The target is an OmpH family outer membrane protein from Catalimonadaceae.

Target sequence: MKRNVLILISAFTLFVGAQAQAQQQKFGFVSTEYVLGQMPEAKSIQSELQAYSRQLQNKIQATVQGFQTQVDAYQKGAATMTEEARTSKEQELQELQQQIQQDQQEAQVNLQRKEAELLQPALDKIQKAIDAVAKENSYTHIFSLDVAGNPILLYVQNEDEADISDLVLKNMGITPTEASGSGSNE

Starting nanobody, numbered sequentially along the chain: QVQLQESGGGLVQAGGSLRLSCTTSGFIFGVRRMSWFRQAPGEEREFVGEIRPNDYPTMYADSVKGRFTISRDNAKNTFYLQMNSLKTEDTAVYYCARSLLFLRFSDPAFYGPWGQGTQVTVSS

The predicted pose of the binder on its target:
């Protein structure tokens, strides 16, 4: 009895709150990719990722060379093997090839995870700048334009007014470089 | 499976124009940064340009700025490289690729998978 009454009251409260919020909204958005790319941290992140990528590539290359050595040995010895021995060896080589494909996919995931780790301190600085810009300009909501390469906002009517990315850069003491030679349009 | 197919290469005279296409499948095209690279014989892959999702400016290598234009058609999962005022130095195999990372870097190690490419030959 009492549990059902509390559920009904909570549902009504949420509905009223949603309606009240629609009256005074000022939306902005930020491209964290654009802002991060302009920060001095981007160069150190690139250097660390290049070193990490070389490490991953070297490990995979060593495995591929080992696989090729086994394939060459099999090709030289296959004519003197029984059919059962050939079938067993071919299955072993197939499994090794599948493992190499898995290692290549894992290397891509590891590279993305390493980037996310290196980005976190810069993302914290960006959040502080977003808070300051939003407070100073009376935005009620700031959306990310993208999350992990996936766009969140698919359409914005007045992009110049709503896009706070350059304001965020300026708040962090960074001069925006919109004219960095990327002037091509469709 | 992620697949990228380049097309539109060929032989063209210096000063001419050519349009390359990259048709994609196996991923959500409209949300990814997509790039063109090129590789001349005996050289490493060189960044040409990159188109981003939304209306952010396209990036180009200095050697092609003002001559090349990248565009996309999200409904067809295809993006294009329009090459104008071609020079003999533009002779290369051209590749399209998607970015693996959130930040933009021009290093080919941060892109993939790679297709077989399309040959562009600019004669004098």
């Amino acid at each position: 009895m009492k549990r059902n009454v509390l559920i009904l009251i909570s549902a009504f409260t949420l509905f009223v709150g949603a309606q009240a919020q629609a009256q005074q909204q000022k939306f902005g958005f930020v491209s964290t990719e654009y802002v991060l790319g302009q920060m001095p941290e981007a160069k150190s992140i690139q250097s660390e990722l290049q070193a990490y990528s070389r490490q991953l590539q070297n490990k995979i290359q060593a495995t591929v060379q080992g696989f090729q050595t086994q394939v060459d040995a099999y090709q030289k010895g296959a004519a003197t093997m029984t059919e059962e021995a050939r079938t067993s060896k071919e299955q072993e080589l197939q499994e090794l090839q599948q493992q190499i494909q898995q290692d290549q996919q894992e290397a891509q995931v590891n590279l993305q995870r390493k980037e996310a780790e290196l980005l976190q301190p810069a993302l914290d600085k960006i959040q502080k700048a977003i808070d300051a810009v939003a407070k100073e300009n009376s935005y009620t909501h700031i959306f990310s334009l993208d999350v992990a390469g996936n766009p969140i906002l698919l359409y914005v009517q007045n992009e110049d007014e709503a896009d706070i990315s350059d304001l965020v850069l300026k708040n962090m003491g960074i001069t925006p470089t919109e004219a960095s030679g990327s002037g091509s349009n469709e | 499976q992620v697949q990228l197919q380049e097309s539109g290469g060929g032989l063209v005279q210096a000063g001419g124009s050519l349009r390359l296409s990259c048709t994609t499948s196996g991923f959500i095209f409209g949300v990814r940064r997509m790039s063109w690279f090129r590789q001349a014989p005996g050289e490493e892959r060189e960044f040409v340009g990159e188109i981003r999702p939304n209306d952010y400016p396209t990036m180009y290598a200095d050697s092609v700025k003002g001559r090349f234009t990248i565009s996309r058609d999200n409904a067809k999962n295809t993006f294009y490289l329009q090459m104008n005022s071609l020079k003999t130095e533009d002779t290369a195999v051209y590749y399209c690729a998607r970015s693996l990372l959130f930040l933009r870097f021009s290093d080919p190690a941060f892109y993939g998978p790679w297709g077989q490419g399309t040959q562009v030959t600019v004669s004098s």

All structures here are computed, so every effect on binding is a prediction, not a measurement.

Round 1 mutates the binder's tyrosine 56 to valine in CDR2 and phenylalanine 105 to leucine in CDR3, and the pair scores below the starting design. Originally, Tyr56 rests against target Ser31 and Leu145, and Phe105 against target Gln46 and Leu49. Removing two rings may cost useful packing surface, but the variant cannot be placed reliably, and neither mutation can be blamed alone. The starting design remains the baseline.

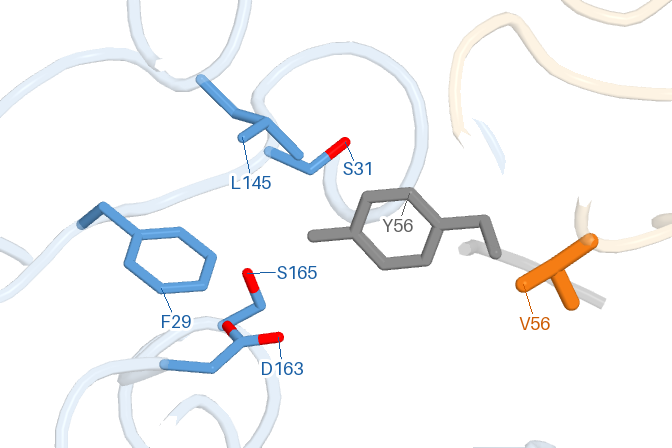
Tyrosine 56 to valine, overlaid on the earlier pose, with the old side chain gray, the new one orange, and target residues including Ser31 and Leu145 blue. In every panel, a dashed line is a polar contact in that particular model; some don't hold up in repeat predictions, and the text doesn't count them.

Round 2 changes phenylalanine 102 to leucine in CDR3, for a large predicted gain. The ring touches target Thr32, Glu33, Leu36, Leu119 and Ala148. Leucine keeps the Leu119 contact and the backbone hydrogen bond to target Glu115. As the binder shifts, its Leu103 and Arg104 reach target Gln46, while its Asp107 loses a hydrogen bond to target Gln50. A smaller side chain may let the loop settle better against the target's helices. Leu102 joins the baseline.

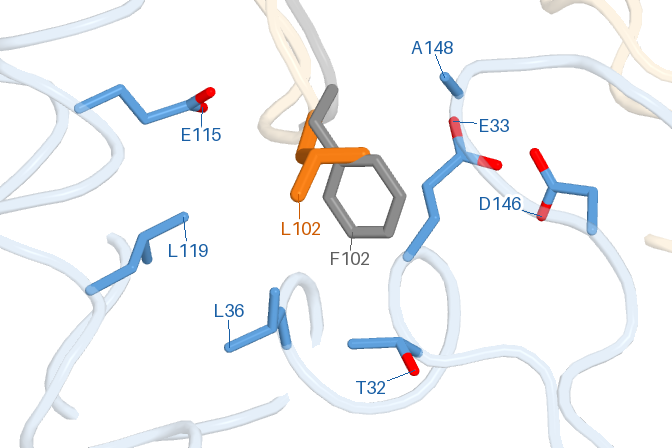
Phenylalanine 102 to leucine, among target Glu33, Leu36, Glu115 and Leu119.

Round 3 combines isoleucine 28 to threonine in CDR1 with proline 53 to asparagine in CDR2, and ranks far better than the baseline. Thr28 gives up isoleucine's contacts with target Asn150 and Pro151. Where proline has no lasting partner, Asn53 lies against target Leu145 and hydrogen bonds to Asp146. In the shifted pose, binder Phe29 meets target Leu154, and binder Arg32 touches target Pro151 and bonds backbone to backbone with Gly149, while binder Val31 loosens its hold on that loop. The new hydrogen bonds plausibly help, though the mutations' shares cannot be separated. Both are carried forward.

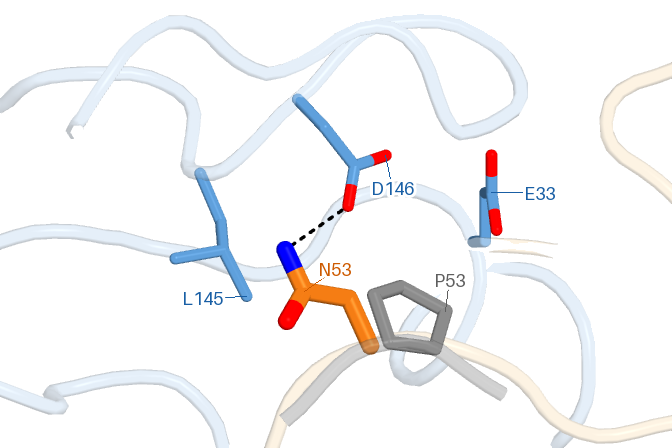
Proline 53 to asparagine, beside target Glu33, Leu145 and Asp146.

In round 4, tyrosine 111 to asparagine in CDR3 brings a large predicted loss. Tyr111 only grazes target Gln108, and the variant has no dependable pose, so direct contacts do not explain the result. The ring may support the shape of its own loop, and it stays.

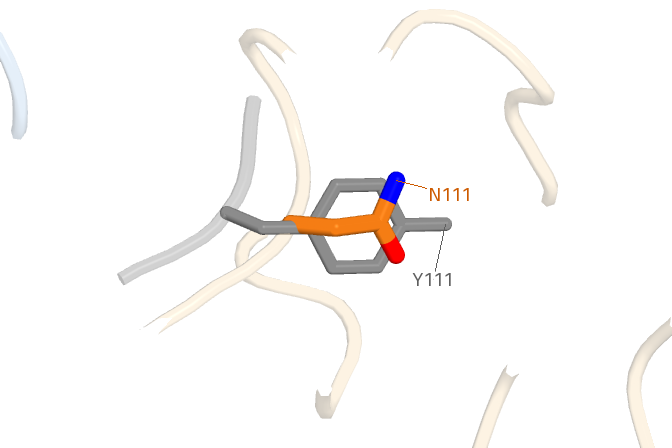
Tyrosine 111 to asparagine, with no target residue near enough to draw.

Round 5 pairs aspartate 55 to lysine in CDR2 with leucine 102 to threonine in CDR3, and scores about level with the baseline. Lys55 replaces a like-charge approach to target Asp163 with salt bridges to Asp163 and Asp166. Thr102 retains leucine's current contacts with target Glu33, Leu36 and Leu119, and the backbone bond to Glu115. Both mutations could be neutral, or their effects could cancel. Neither is kept.

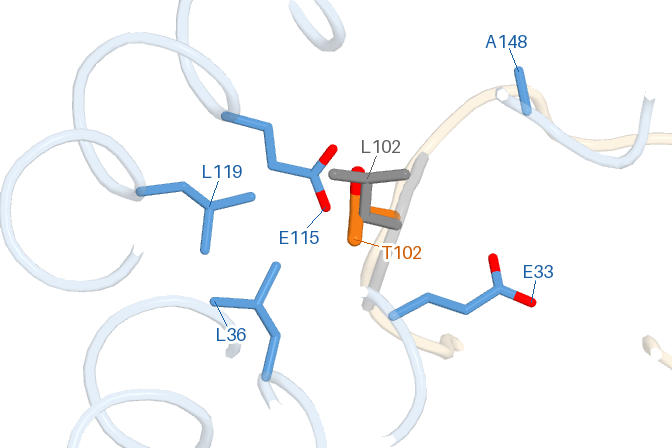
Leucine 102 to threonine, with target Glu33, Leu36, Glu115 and Leu119.

Round 6 takes asparagine 53 to isoleucine and tyrosine 56 to glycine, a CDR2 pair that greatly underperforms in silico. Position 53 loses target Leu145 and Asp146, position 56 loses target Glu33 and Tyr34, and the binder moves. Isoleucine's side chain cannot hydrogen bond and glycine has none to pack, so either could contribute. The baseline stands.

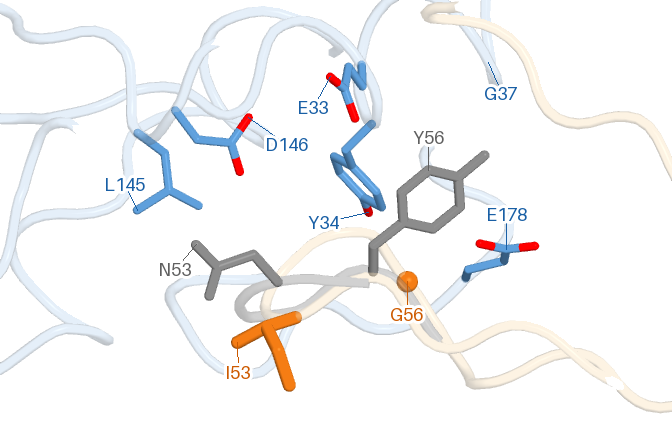
Asparagine 53 to isoleucine and tyrosine 56 to glycine, near target Glu33, Tyr34, Leu145 and Asp146.

Round 7, arginine 52 to glutamate in CDR2, ranks worse than the baseline. Arg52 forms a salt bridge with target Glu33, whereas Glu52 puts negative charge beside it. That repulsion probably outweighs the hydrogen bonds that binder Tyr56 gains to target Asp163 and Ser165. Arginine is retained.

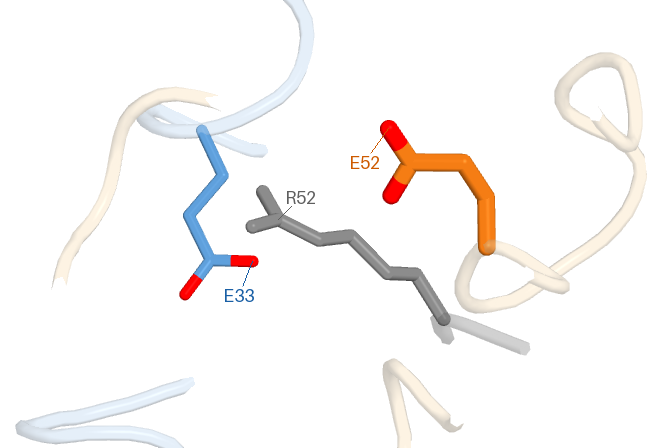
Arginine 52 to glutamate, next to target Glu33.

Round 8 changes aspartate 55 to asparagine and tyrosine 56 to glycine, which together are predicted to be very harmful. The like-charge pairing with target Asp163 disappears, but so does the ring's packing against target Glu33 and Tyr34, and neither new residue finds a steady partner. Binder Phe29 and Arg32 also lose their contacts as the pose changes. Any electrostatic relief seems too small to compensate, and the pair is dropped.

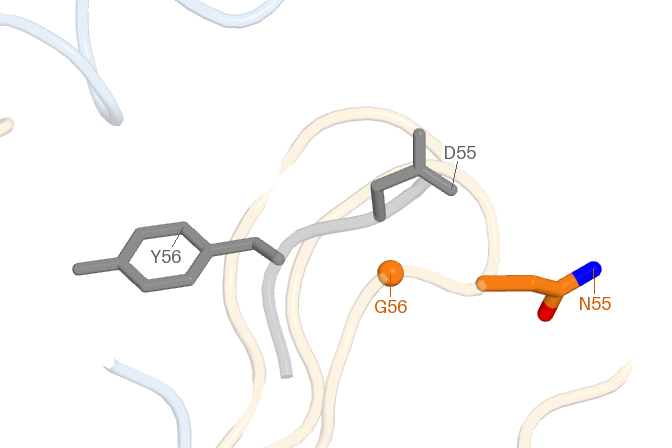
Aspartate 55 to asparagine and tyrosine 56 to glycine, with the old binder overlaid on the new pose and no target residue close enough to show.

Round 9 makes the mutation of tyrosine 56 to glycine alone, and it scores far below the baseline. Packing against target Glu33 and Tyr34 again vanishes, along with the CDR1 contacts of binder Phe29 and Arg32. This mutation is thus sufficient for a large predicted loss, so rounds 6 and 8 say little about its companions. Tyr56, which stays, may brace the whole binding orientation.

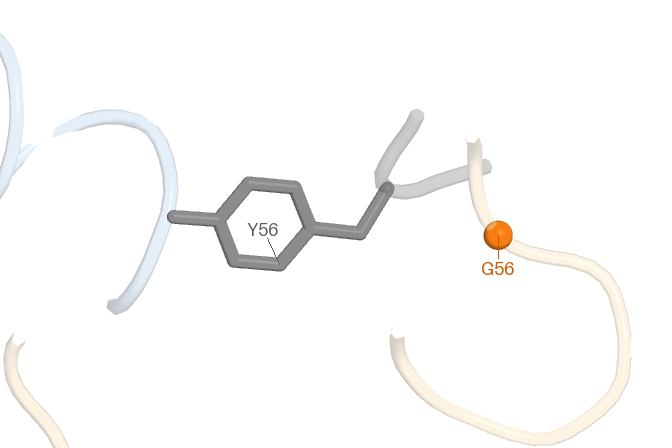
Tyrosine 56 to glycine, with the old binder superimposed on the new pose and no target residue within drawing range.

In round 10, arginine 32 to tyrosine in CDR1 ranks far worse and is set aside. Tyr32 keeps neither arginine's backbone bond to target Gly149 nor its contact with Pro151, and the repositioned binder also loses the packing of its Asn53 against target Leu145. Side-chain identity can apparently matter even where the backbone makes the hydrogen bond.

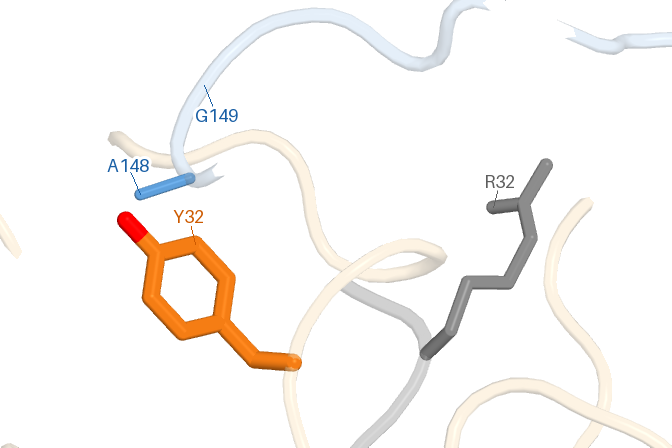
Arginine 32 to tyrosine near target Ala148 and Gly149, with the old binder overlaid on the new pose.

Round 11 turns valine 31 to serine, also in CDR1, at a large predicted loss. Val31 only brushes target Gly149, Asn150 and Pro151, while serine hydrogen bonds to the Gly149 backbone. However, the pose shifts, binder Arg32 loses target Gly149 and Pro151, and binder Arg33 leaves target Ala148. The new bond seems to come at the expense of a better arrangement, and valine remains.

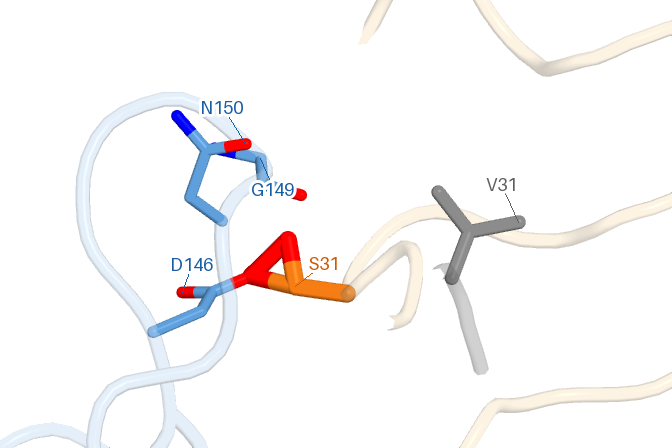
Valine 31 to serine beside target Asp146, Gly149 and Asn150, with the old binder placed on the new pose.

Round 12, serine 106 to lysine in CDR3, is predicted to be harmless but no improvement. Serine has no stable contact, whereas lysine reaches target Asn185 and Glu186. These sit at the very end of the chain, where likely flexibility may make contacts worth little. The baseline is unchanged.

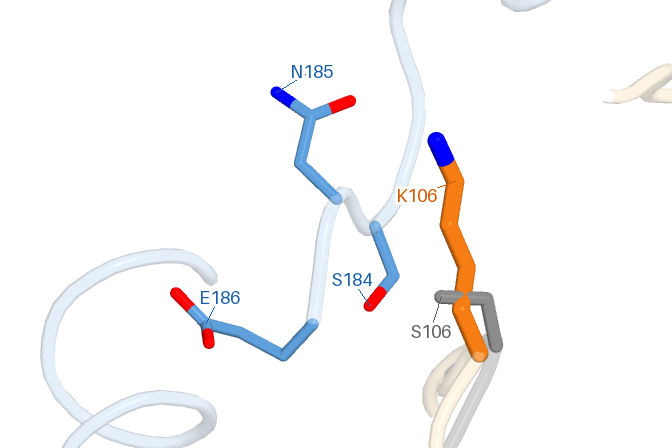
Serine 106 to lysine, with target Ser184, Asn185 and Glu186.

With arginine 32 to leucine, round 13 underperforms the baseline in silico by a wide margin. Leucine preserves the backbone bond to target Gly149 and the Pro151 contact, and adds Asp146, although the binder shifts and its Asn53 leaves target Leu145. Local contacts hardly explain so large a drop. Together with the tyrosine result, it suggests that arginine's charge or flexible length matters, and Arg32 is kept.

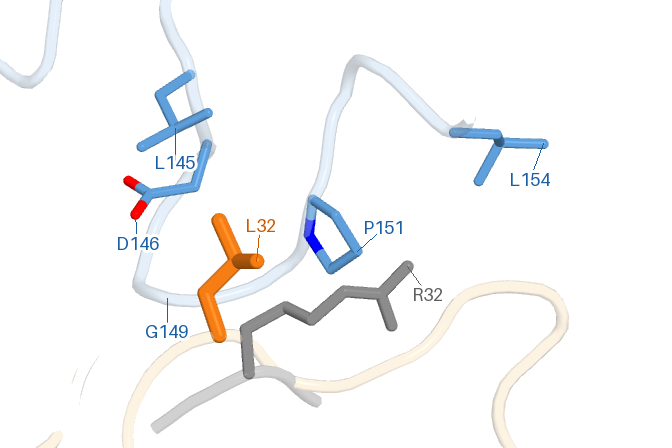
Arginine 32 to leucine, among target Asp146, Gly149 and Pro151.

Round 14 mutates asparagine 53 to tryptophan and scores far below the baseline. The ring lies against target Leu145, Asp146 and Pro151, but the hydrogen bond to Asp146 is gone, and binder Phe29 and Arg32 lose their contacts in the altered pose. The bulky group may crowd CDR1 away from the target loop. Asn53 stays.

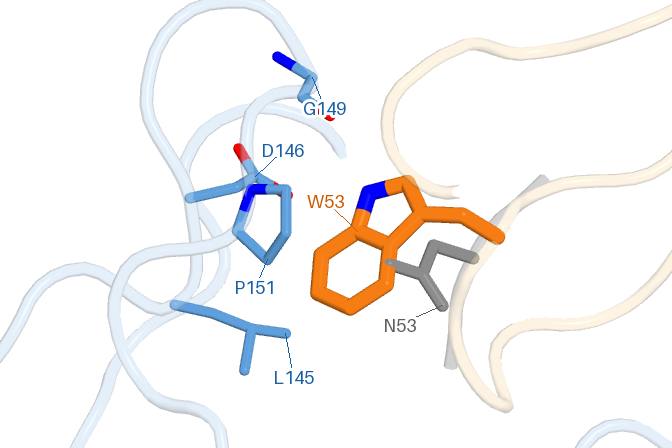
Asparagine 53 to tryptophan near target Leu145, Asp146 and Pro151, with the old binder overlaid on the new pose.

In round 15, leucine 101 to arginine in CDR3 is predicted to be harmful. Leucine spans target Leu111, Gln112 and Glu115, while arginine engages only Glu115, forming a salt bridge. Binder Leu102 and Leu103 meanwhile lose their backbone bonds to that glutamate. The salt bridge probably fails to repay the lost packing and bonds, and the mutation is not adopted.

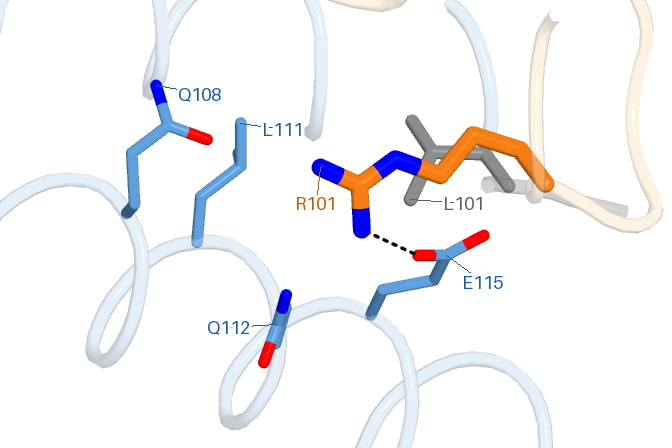
Leucine 101 to arginine, alongside target Leu111, Gln112 and Glu115.

Round 16 changes aspartate 107 to tryptophan in CDR3 and ranks far worse. Asp107 has no persistent partner in the baseline, whereas tryptophan touches target Gln50, Ser53, Arg54 and Gln57. The added contacts do not explain the loss, though a large ring may suit this polar helix face poorly. Aspartate remains.

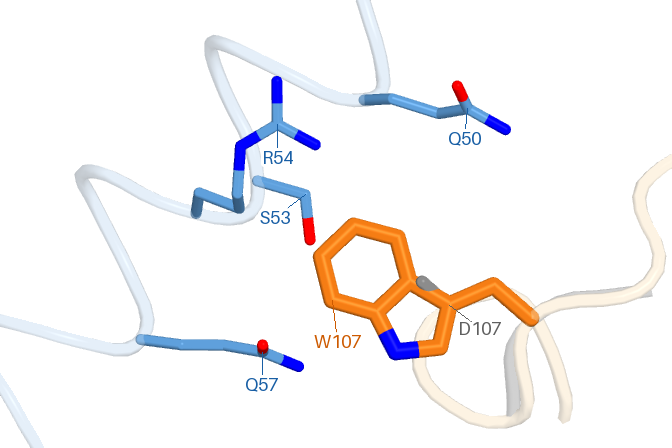
Aspartate 107 to tryptophan, facing target Gln50, Ser53, Arg54 and Gln57.

The best design overall is that of round 3, carrying isoleucine 28 to threonine, proline 53 to asparagine and phenylalanine 102 to leucine. It ranks far better than the start, and its interface is modeled with confidence.

Final sequence: QVQLQESGGGLVQAGGSLRLSCTTSGFTFGVRRMSWFRQAPGEEREFVGEIRNNDYPTMYADSVKGRFTISRDNAKNTFYLQMNSLKTEDTAVYYCARSLLLLRFSDPAFYGPWGQGTQVTVSS

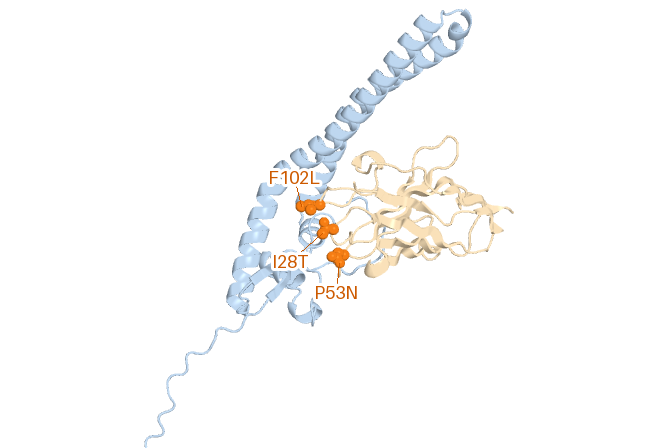
The final complex, with the target pale blue, the binder pale orange, and side chains that differ from the start as orange spheres.

Against this target, the predictions favor a binder with a hydrophobic CDR3 face. Its Leu101, Leu102, Leu103, Phe105 and Phe110 cover a helical surface that includes target Leu36, Ile45, Leu49, Leu111 and Leu119, while the loop's backbone bonds to target Glu115. Binder position 102 prefers something smaller than phenylalanine, and position 101 prefers leucine to arginine. In CDR2, the favored residues are a positive Arg52 facing target Glu33, a compact, hydrogen-bonding Asn53 at target Asp146, and an aromatic Tyr56 against target Glu33 and Tyr34. In CDR1, they are Val31 and Arg32 beside the target loop from Gly149 to Pro151.

The predictions disfavor negative charge at binder position 52, tryptophan at 53 or 107, and removing the ring at 56. They also caution against small polar replacements for the binder's lightly touching Val31 and Tyr111, and against adding a hydrogen bond or salt bridge that costs neighboring residues their backbone bonds to the target.